The target is a bacterial ChrR-like cupin domain-containing protein.

Target sequence: MTTRASLPSVVFAREQDLPWLPIKDTPGFGGLDIPGIDAKYFGKDGRGPWFYLVRHEPGVVVPKHTHAGDVFHYILGGTWRMGGRTFGVGYMQFEQKGLFYGPIESGPEGSLFLAIYDHEPQFIEPEKH

Starting minibinder: MDDLNIDPNDPLEEQYEKAGEILLRAVVAFLSSPEDNEELYERLRRASRLAFRIARKLVKQQQEEQ

Structure prediction before any mutation:
């Protein structure tokens, strides 16, 4: 599910005070360890939504996966490529809990996006043969 | 509260677009505040629950149209 309205270019005053953490150190992803992914966590202790600002370095690939919750993604910068489509600034995507999606490849400028989950996201890969 | 008033008689695609705008504005408001604001966080929570509910309905509708 994708479309639309861009966020204005605004300064996020409180966001600037939070550190970028490697995804492996970011709460909620079950120790997911992919170099070149950083996030800021804005949720409160155990309270929903699980809410993040995420950045990928150029060309980062997240393998096919699902999460323990539904998720909205909203692209603020750069691009995602997924399923033969390219998604740029202003696209919002919804992925249901339990639906495997990806791989996701960030474009030549990387990507910056909001991710909002209704449950601790974790990172669940398909069973490998 | 009026920010969360989505007309259920609108097409689901339109409801989804409106819910998305409401959610994004709530995100911007919360992140742009110089302090940790509980009222803004609660508005974000409510906007996200609404957006999730509408998105699930739209996915279901799209599956039924196939």
């Amino acid at each position: 599910m994708t479309t639309r309205a861009s966020l204005p270019s605004v300064v996020f005053a409180r966001e600037q005070d939070l550190p970028w953490l490697p995804i492996k150190d970011t709460p909620g992803f079950g120790g997911l360890d992919i170099p070149g992914i950083d996030a800021k966590y804005f949720g409160k202790d155990g309270r929903g939504p699980w809410f993040y600002l995420v950045r990928h370095e150029p060309g980062v690939v997240v393998p096919k996966h699902t999460h323990a919750g539904d998720v909205f993604h909203y692209i603020l910068g750069g691009t995602w490529r997924m399923g033969g489509r390219t998604f740029g600034v202003g696209y919002m995507q919804f992925e249901q809990k339990g639906l495997f999606y990806g791989p996701i490849e960030s474009g030549p400028e990387g990507s910056l996006f909001l991710a909002i989950y209704d449950h601790e996201p974790q990172f669940i890969e398909p069973e490998k043969h | 509260m009026d920010d969360l008033n989505i007309d259920p008689n609108d097409p689901l695609e339109e409801q989804y677009e409106k819910a998305g705008e409401i959610l994004l504005r709530a995100v911007v408001a919360f992140l742009s505040s110089p302090e940790d604001n509980e009222e803004l966080y609660e508005r974000l929570r409510r906007a996200s629950r609404l957006a999730f509910r509408i998105a699930r309905k739209l996915v279901k509708q799209q599956q039924e149209e196939q």

Every structure and binding outcome described here is a computed prediction, and none has been measured in an experiment.

In the first round, the binder with S33->A is predicted to match the baseline, which is the best design so far and at this point the starting sequence. The binder's S33 sits in a loop and only grazes the target's R14, while alanine brushes A13 and R14. The serine hydroxyl seems to add little, and the mutation is not carried forward.

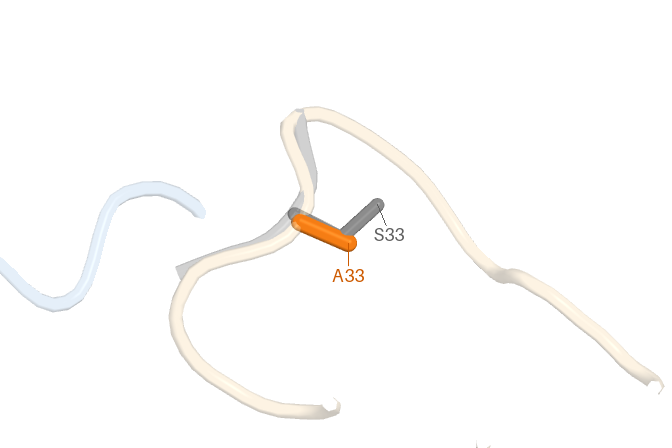
S33->A, with no target residue near enough to draw; close-ups show the old side chain in gray, the new one in orange and target residues in blue. These views use one predicted model apiece and draw its polar contacts as dashes; the discussion ignores those that don't recur across predictions.

The complex between the target and the Y41->Q variant is predicted to hold together far less tightly than the baseline. Y41, in the binder's second helix, lies against the target's K44 and hydrogen-bonds to the backbone of G48. The variant cannot be placed reliably on the target, so its contacts are unknown. Polar glutamine may be a poor cover for the hydrocarbon stem of that lysine.

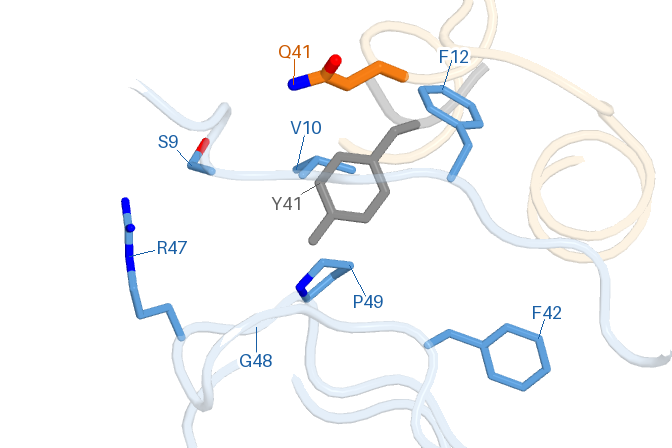
Y41->Q, with target residues including F42, R47, G48 and P49.

Y16->Q yields a binder expected to grip the target far less firmly than the baseline does. In the first helix, Y16 rests against the target's M1, F72 and M92, all hydrophobic. No dependable bound structure emerges with glutamine, which probably lacks the broad nonpolar face this patch needs. The baseline keeps its tyrosine.

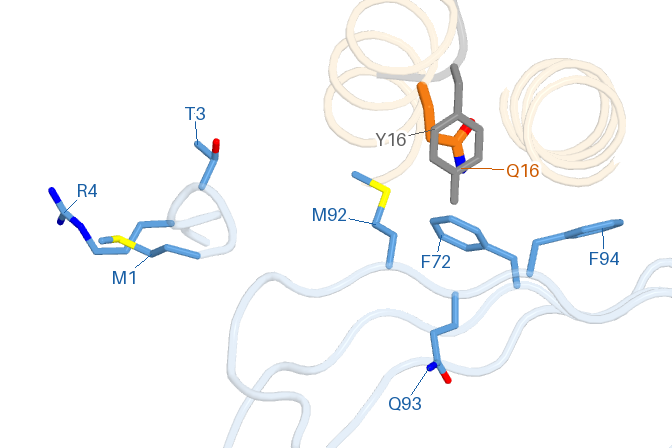
Y16->Q, with target residues including M1, F72, M92 and F94.

Put simply, E17->R/L24->Y/P34->H makes the binder stick much less tightly in the prediction. Of the original residues, L24 in the first helix does the most, meeting the target's L7 and Y74, whereas E17 only skims T3 and P34 only skims R14. The variant's placement is uncertain. Tyrosine might crowd the leucine's site, but the charge reversal or the loss of a rigid loop proline could also be responsible.

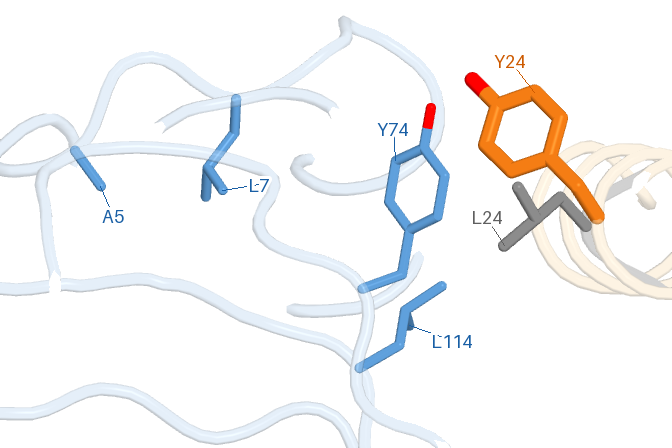
L24->Y, with the target's A5, L7, Y74 and L114.

The binder with E35->M is predicted to underperform the baseline by a wide margin. E35 is a loop residue that makes only glancing contact with the target's R14, and the methionine variant has no trustworthy bound arrangement. So faint a contact does not explain so large a loss. The mutation is dropped.

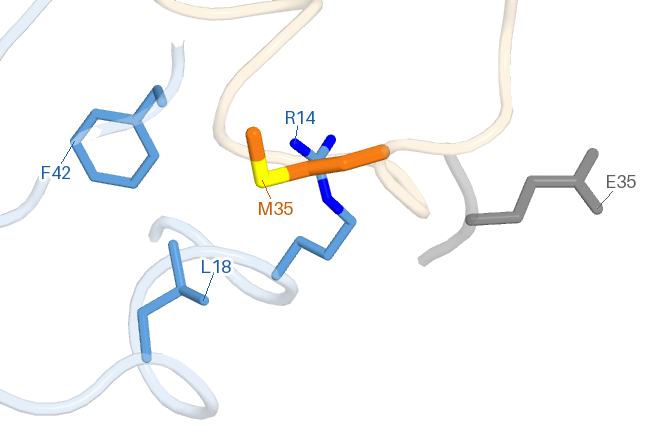
E35->M laid onto the earlier design's pose, with the target's R14, L18 and F42.

The F30->Y variant forms a complex predicted to be tighter than the baseline's. At this position in the first helix, both rings lie against the target's R14 and F51, and the backbone hydrogen bond to R14 persists. The added hydroxyl may suit a partly polar spot beside an arginine, though no new contact accounts for the gain. F30->Y becomes part of the baseline.

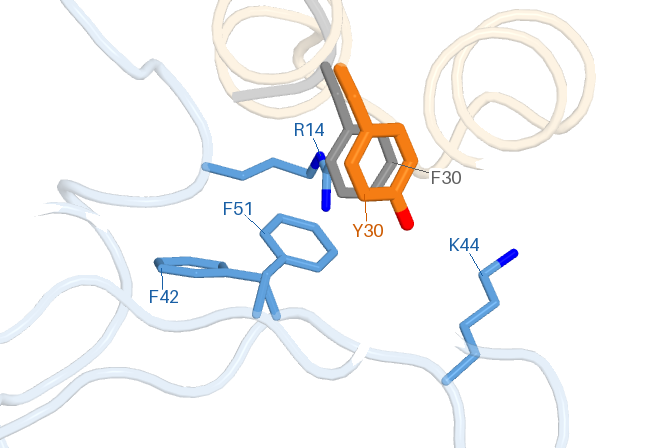
F30->Y, with the target's R14, F42, K44 and F51.

V27->I/R45->D/S48->E yields a binder whose modelled grip is far weaker than the baseline's. V27, in the first helix, nestles against the target's F51 and L114. In the second helix, R45 hydrogen-bonds to the backbone of the target's R47, despite their like charges, and touches G48 and P49, while S48 also meets P49. The variant finds no convincing placement. Extra bulk at 27, a lost hydrogen bond at 45 or a poorly accommodated charge at 48 could each contribute.

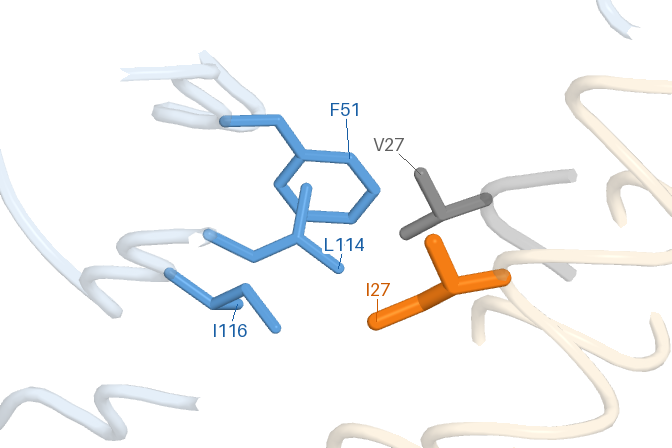
V27->I, with the target's F51, L114 and I116.

With E35->K, the binder is expected to stick about as well as before. Lysine grazes the target's R14 just as glutamate does. Since reversing the charge is tolerated, attraction to R14 is unlikely to explain the earlier loss with methionine. This loop position may simply prefer a charged, water-loving side chain. The baseline retains E35.

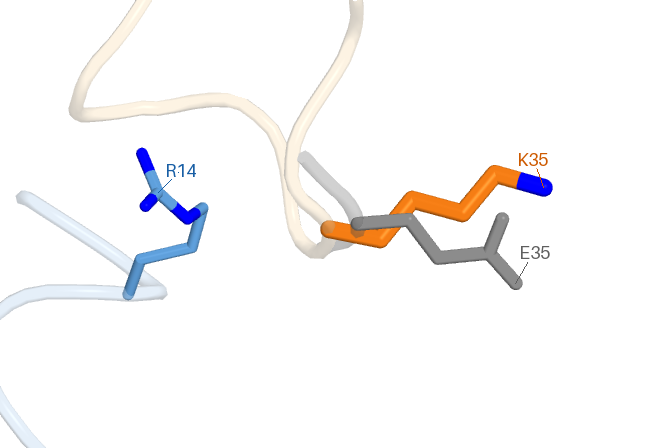
E35->K, with the target's R14.

The binder with L31->F/E35->D/V59->F falls far short of the baseline in predicted binding. L31, in the first helix, fits among the target's F12, F42 and F51, and its backbone hydrogen-bonds to those of A13 and R14. V59, in the second helix, touches the target's F94, and E35 is peripheral. No reliable complex is obtained. Either new phenylalanine could be too large for its site, but this round cannot separate the mutations.

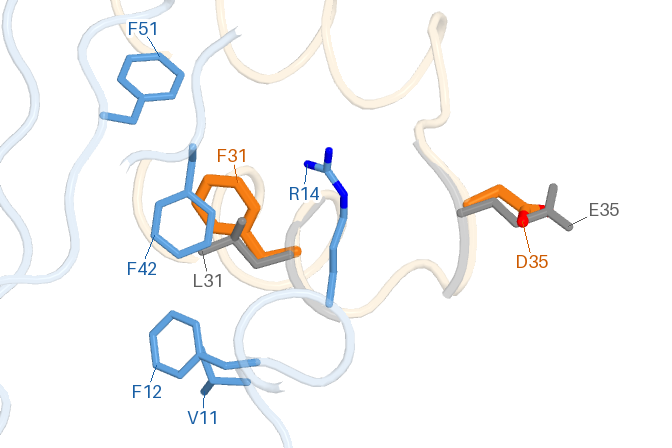
L31->F and E35->D, with target residues including F12, R14, F42 and F51.

The complex with the E38->D variant is predicted to be about as tight as the baseline's. From the second helix, E38 forms salt bridges with the target's K44 and R47. The shorter aspartate keeps the bridge to K44 but loses R47, which suggests that the R47 pairing is dispensable here. With nothing gained, E38 stays.

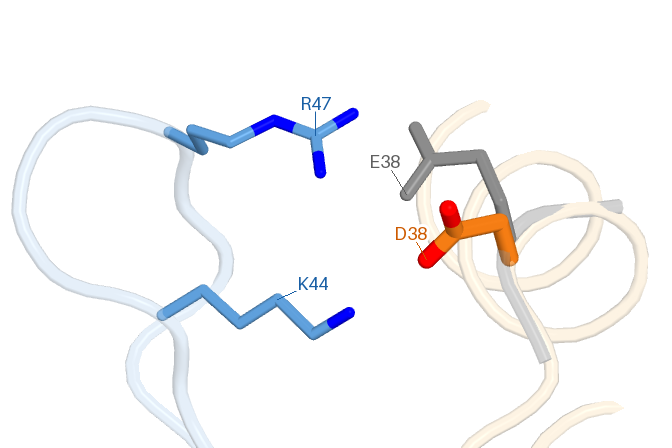
E38->D, with the target's K44 and R47.

L31->V gives a binder predicted to grip less firmly than the baseline. Valine still reaches the target's F42 and F51 and keeps the backbone hydrogen bond to R14, but it loses the contact with F12 and the backbone bond to A13. Both side chains are hydrophobic, so the likely lesson is about fit: valine appears too short to fill this aromatic pocket. Leucine is kept.

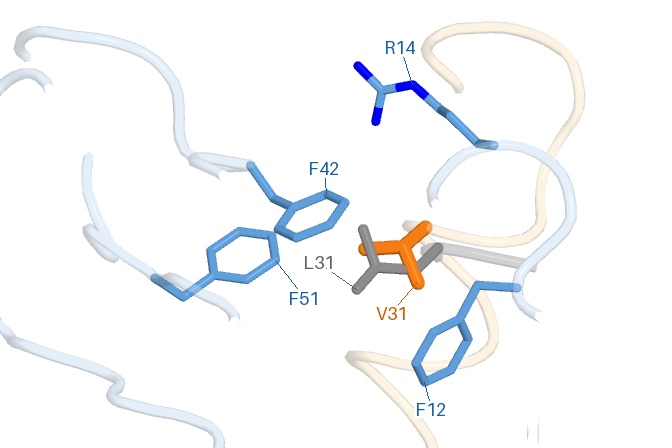
L31->V, with the target's F12, R14, F42 and F51.

R56->V makes the binder stick far less tightly, according to the prediction. R56 extends from the second helix to form salt bridges with the target's D70 and D118. Valine has neither the charge nor the reach to do so, and the variant's position on the target is left unresolved. Leaving these aspartates without their partner is a plausible cause.

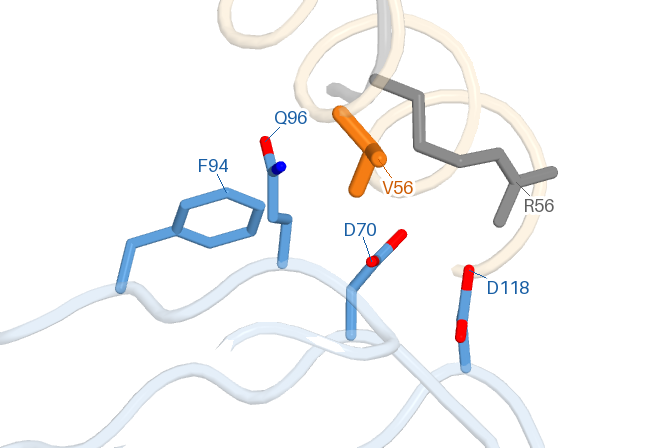
R56->V, with the target's D70, F94, Q96 and D118.

The binder with Y16->F roughly equals the baseline in predicted binding. In the current baseline, Y16 touches the target's F72, M92 and F94. Phenylalanine keeps F72 and M92, while the contact with F94 disappears, as does one between the binder's A55 and the target's F72. Set beside the glutamine result, this suggests that the ring matters and the hydroxyl is optional. Y16 remains.

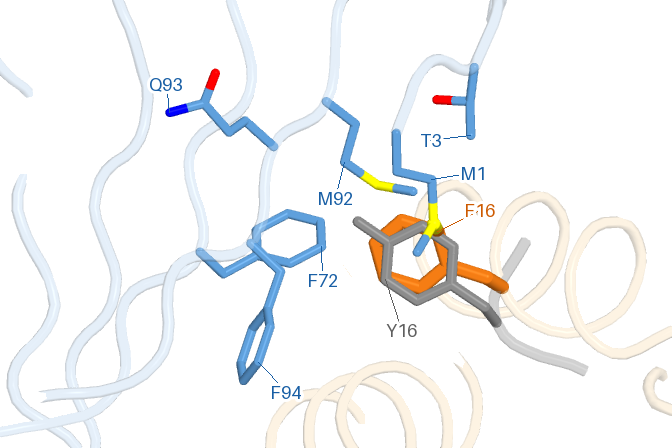
Y16->F, with target residues including F72, M92 and F94.

The complex with the L31->I/E35->L/A55->E variant is computed to be far weaker than the baseline's. Its bound geometry is uncertain, and every mutation is suspect. Isoleucine alters the shape that fits the target's F12, F42 and F51. Leucine puts a hydrophobic residue at loop position 35, as methionine did. Glutamate brings a charge where the small A55, in the second helix, lies against the target's F72 and F94.

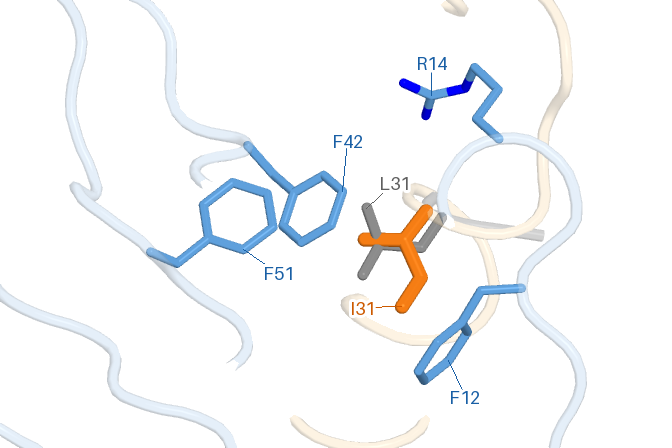
L31->I laid onto the earlier design's pose, with the target's F12, R14, F42 and F51.

Y41->L yields a binder expected to grip about as firmly as the baseline. Leucine still leans on the target's K44 but gives up tyrosine's contact with R47 and hydrogen bond to G48. Nearby, the binder's E38 loses its salt bridges, and its R45 trades a hydrogen bond to the target's R47 backbone for simple packing. Since leucine is tolerated and glutamine was not, nonpolar bulk at 41 probably matters more than these polar links. The baseline is unchanged.

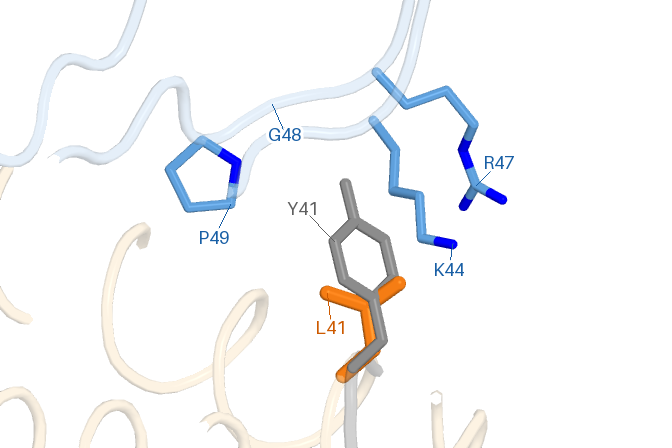
Y41->L, with the target's K44, R47, G48 and P49.

In short, R56->I is predicted to make the binder stick much less tightly. Isoleucine is larger than valine but equally unable to form salt bridges with the target's D70 and D118, and again no credible bound structure results. This strengthens the case for a positive charge at 56, although both replacements are also beta-branched, a shape that helices tend to disfavor.

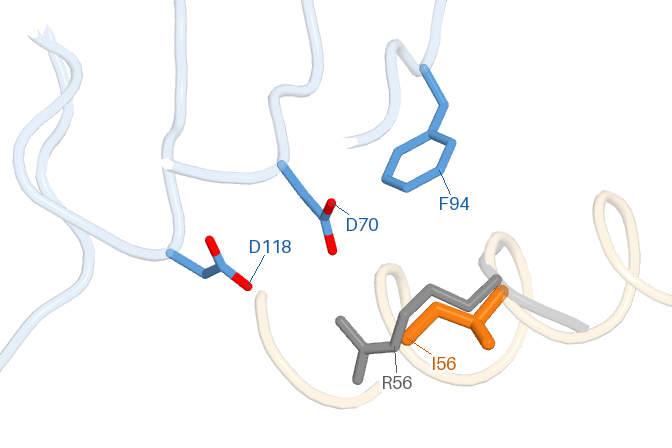
R56->I laid onto the earlier design's pose, with the target's D70, F94 and D118.

The binder with S33->A/R43->H/S48->A is predicted to outbind the baseline. At 48, serine touches the target's P49, whereas alanine settles against F51. Position 43, also in the second helix, has no lasting target contact with either residue. In the loop, S33's backbone hydrogen bond to the target's R14 fades to a light touch, and elsewhere the binder's Y41 loses its bond to the target's G48. A nonpolar methyl beside F51 is an appealing explanation, and S33->A alone was neutral earlier, but no variant isolates the cause. All three mutations join the baseline.

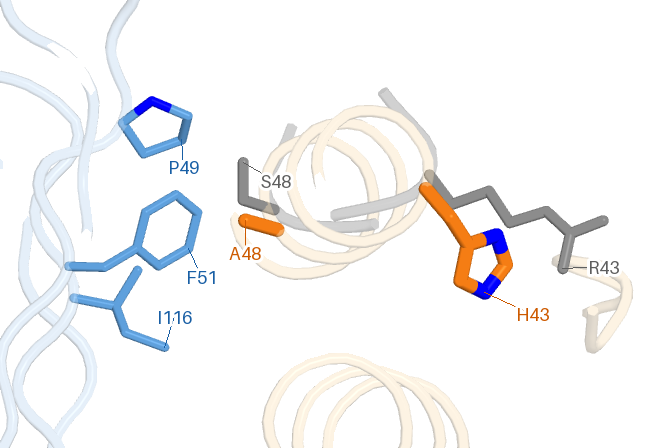
S48->A and R43->H, with the target's P49, F51 and I116.

The K57->Q variant forms a complex predicted to be about as tight as the new baseline's. Neither lysine nor glutamine at this second-helix position touches the target consistently, so removing the charge presumably has little to disturb. K57 is retained.

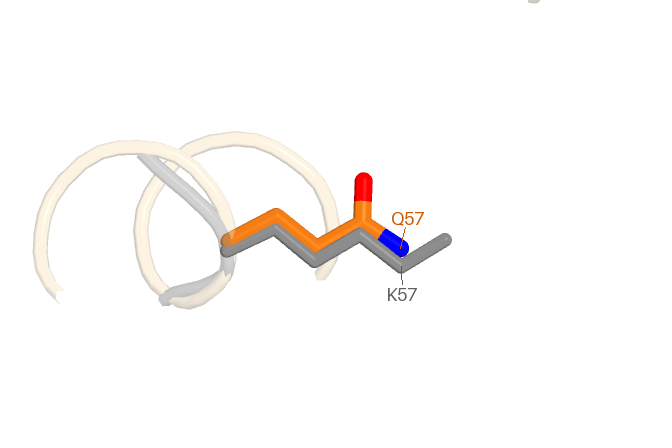
K57->Q, with no target residue near enough to draw.

G20->T yields a binder that, compared with the baseline, is predicted to grip more firmly. Glycine, in the first helix, has no side chain and scarcely reaches the target's M92, while threonine sits against both F72 and M92. The binder's L24 also gains contact with M92, as its Y16 loses it. Threonine probably fills a gap over this hydrophobic patch, and replacing a flexible glycine may steady the helix. The mutation is kept.

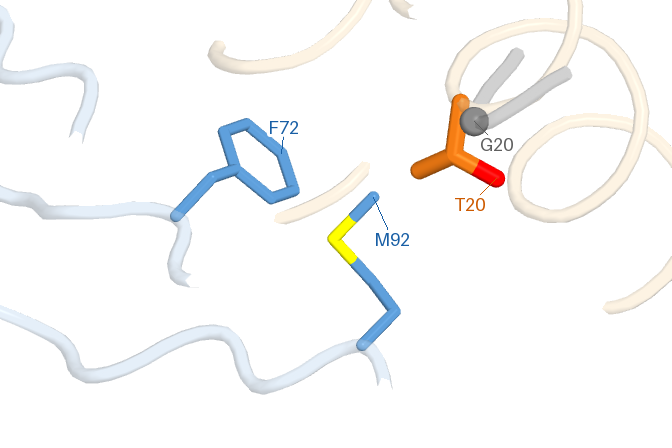
G20->T, with the target's F72 and M92.

The best design overall carries G20->T/F30->Y/S33->A/R43->H/S48->A. Its interface is modelled with confidence, and its predicted binding is far better than that of the starting design.

Final sequence: MDDLNIDPNDPLEEQYEKATEILLRAVVAYLSAPEDNEELYEHLRRAARLAFRIARKLVKQQQEEQ

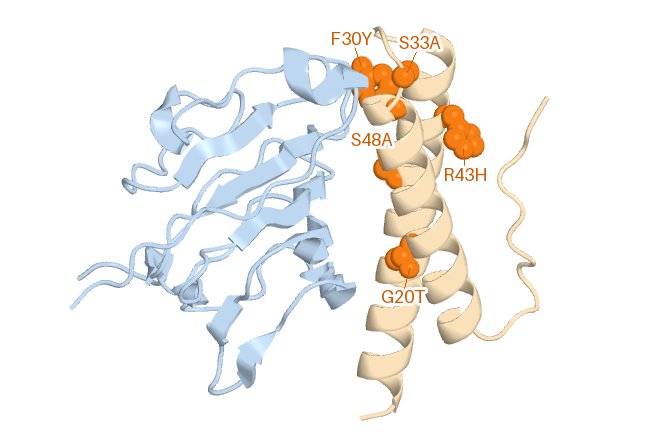
The whole final complex, with the target in pale blue, the binder in pale orange and the side chains that differ from the start as orange spheres.

For this target, the predictions favor a closely fitted hydrophobic face with charged partners at its edges. In the binder's first helix, they favor an aromatic ring at 16 and threonine over glycine at 20, both against the target's F72. They also favor tyrosine over phenylalanine at 30, and leucine at 31 beside the target's F12 and F42. In the second helix, they favor a sizeable hydrophobic residue at 41 against the target's K44, and arginine at 56 for its D70 and D118. Alanine at 48 suits the target's F51, though its support comes only from a combined change.

The binder's L23, L24, V27, V28, L44, A51, F52, A55 and V59 complete the modelled nonpolar face, with F52 reaching broadly across the target's F72, F94, I116 and their neighbors. None was varied alone, so their preferences remain open. Binder positions 33, 38 and 57 tolerate the modest substitutions tried. The predictions argue against glutamine at 16 or 41, shortening L31 to valine, replacing R56 with a branched hydrophobic residue, and placing methionine at 35, even though that loop position hardly meets the target.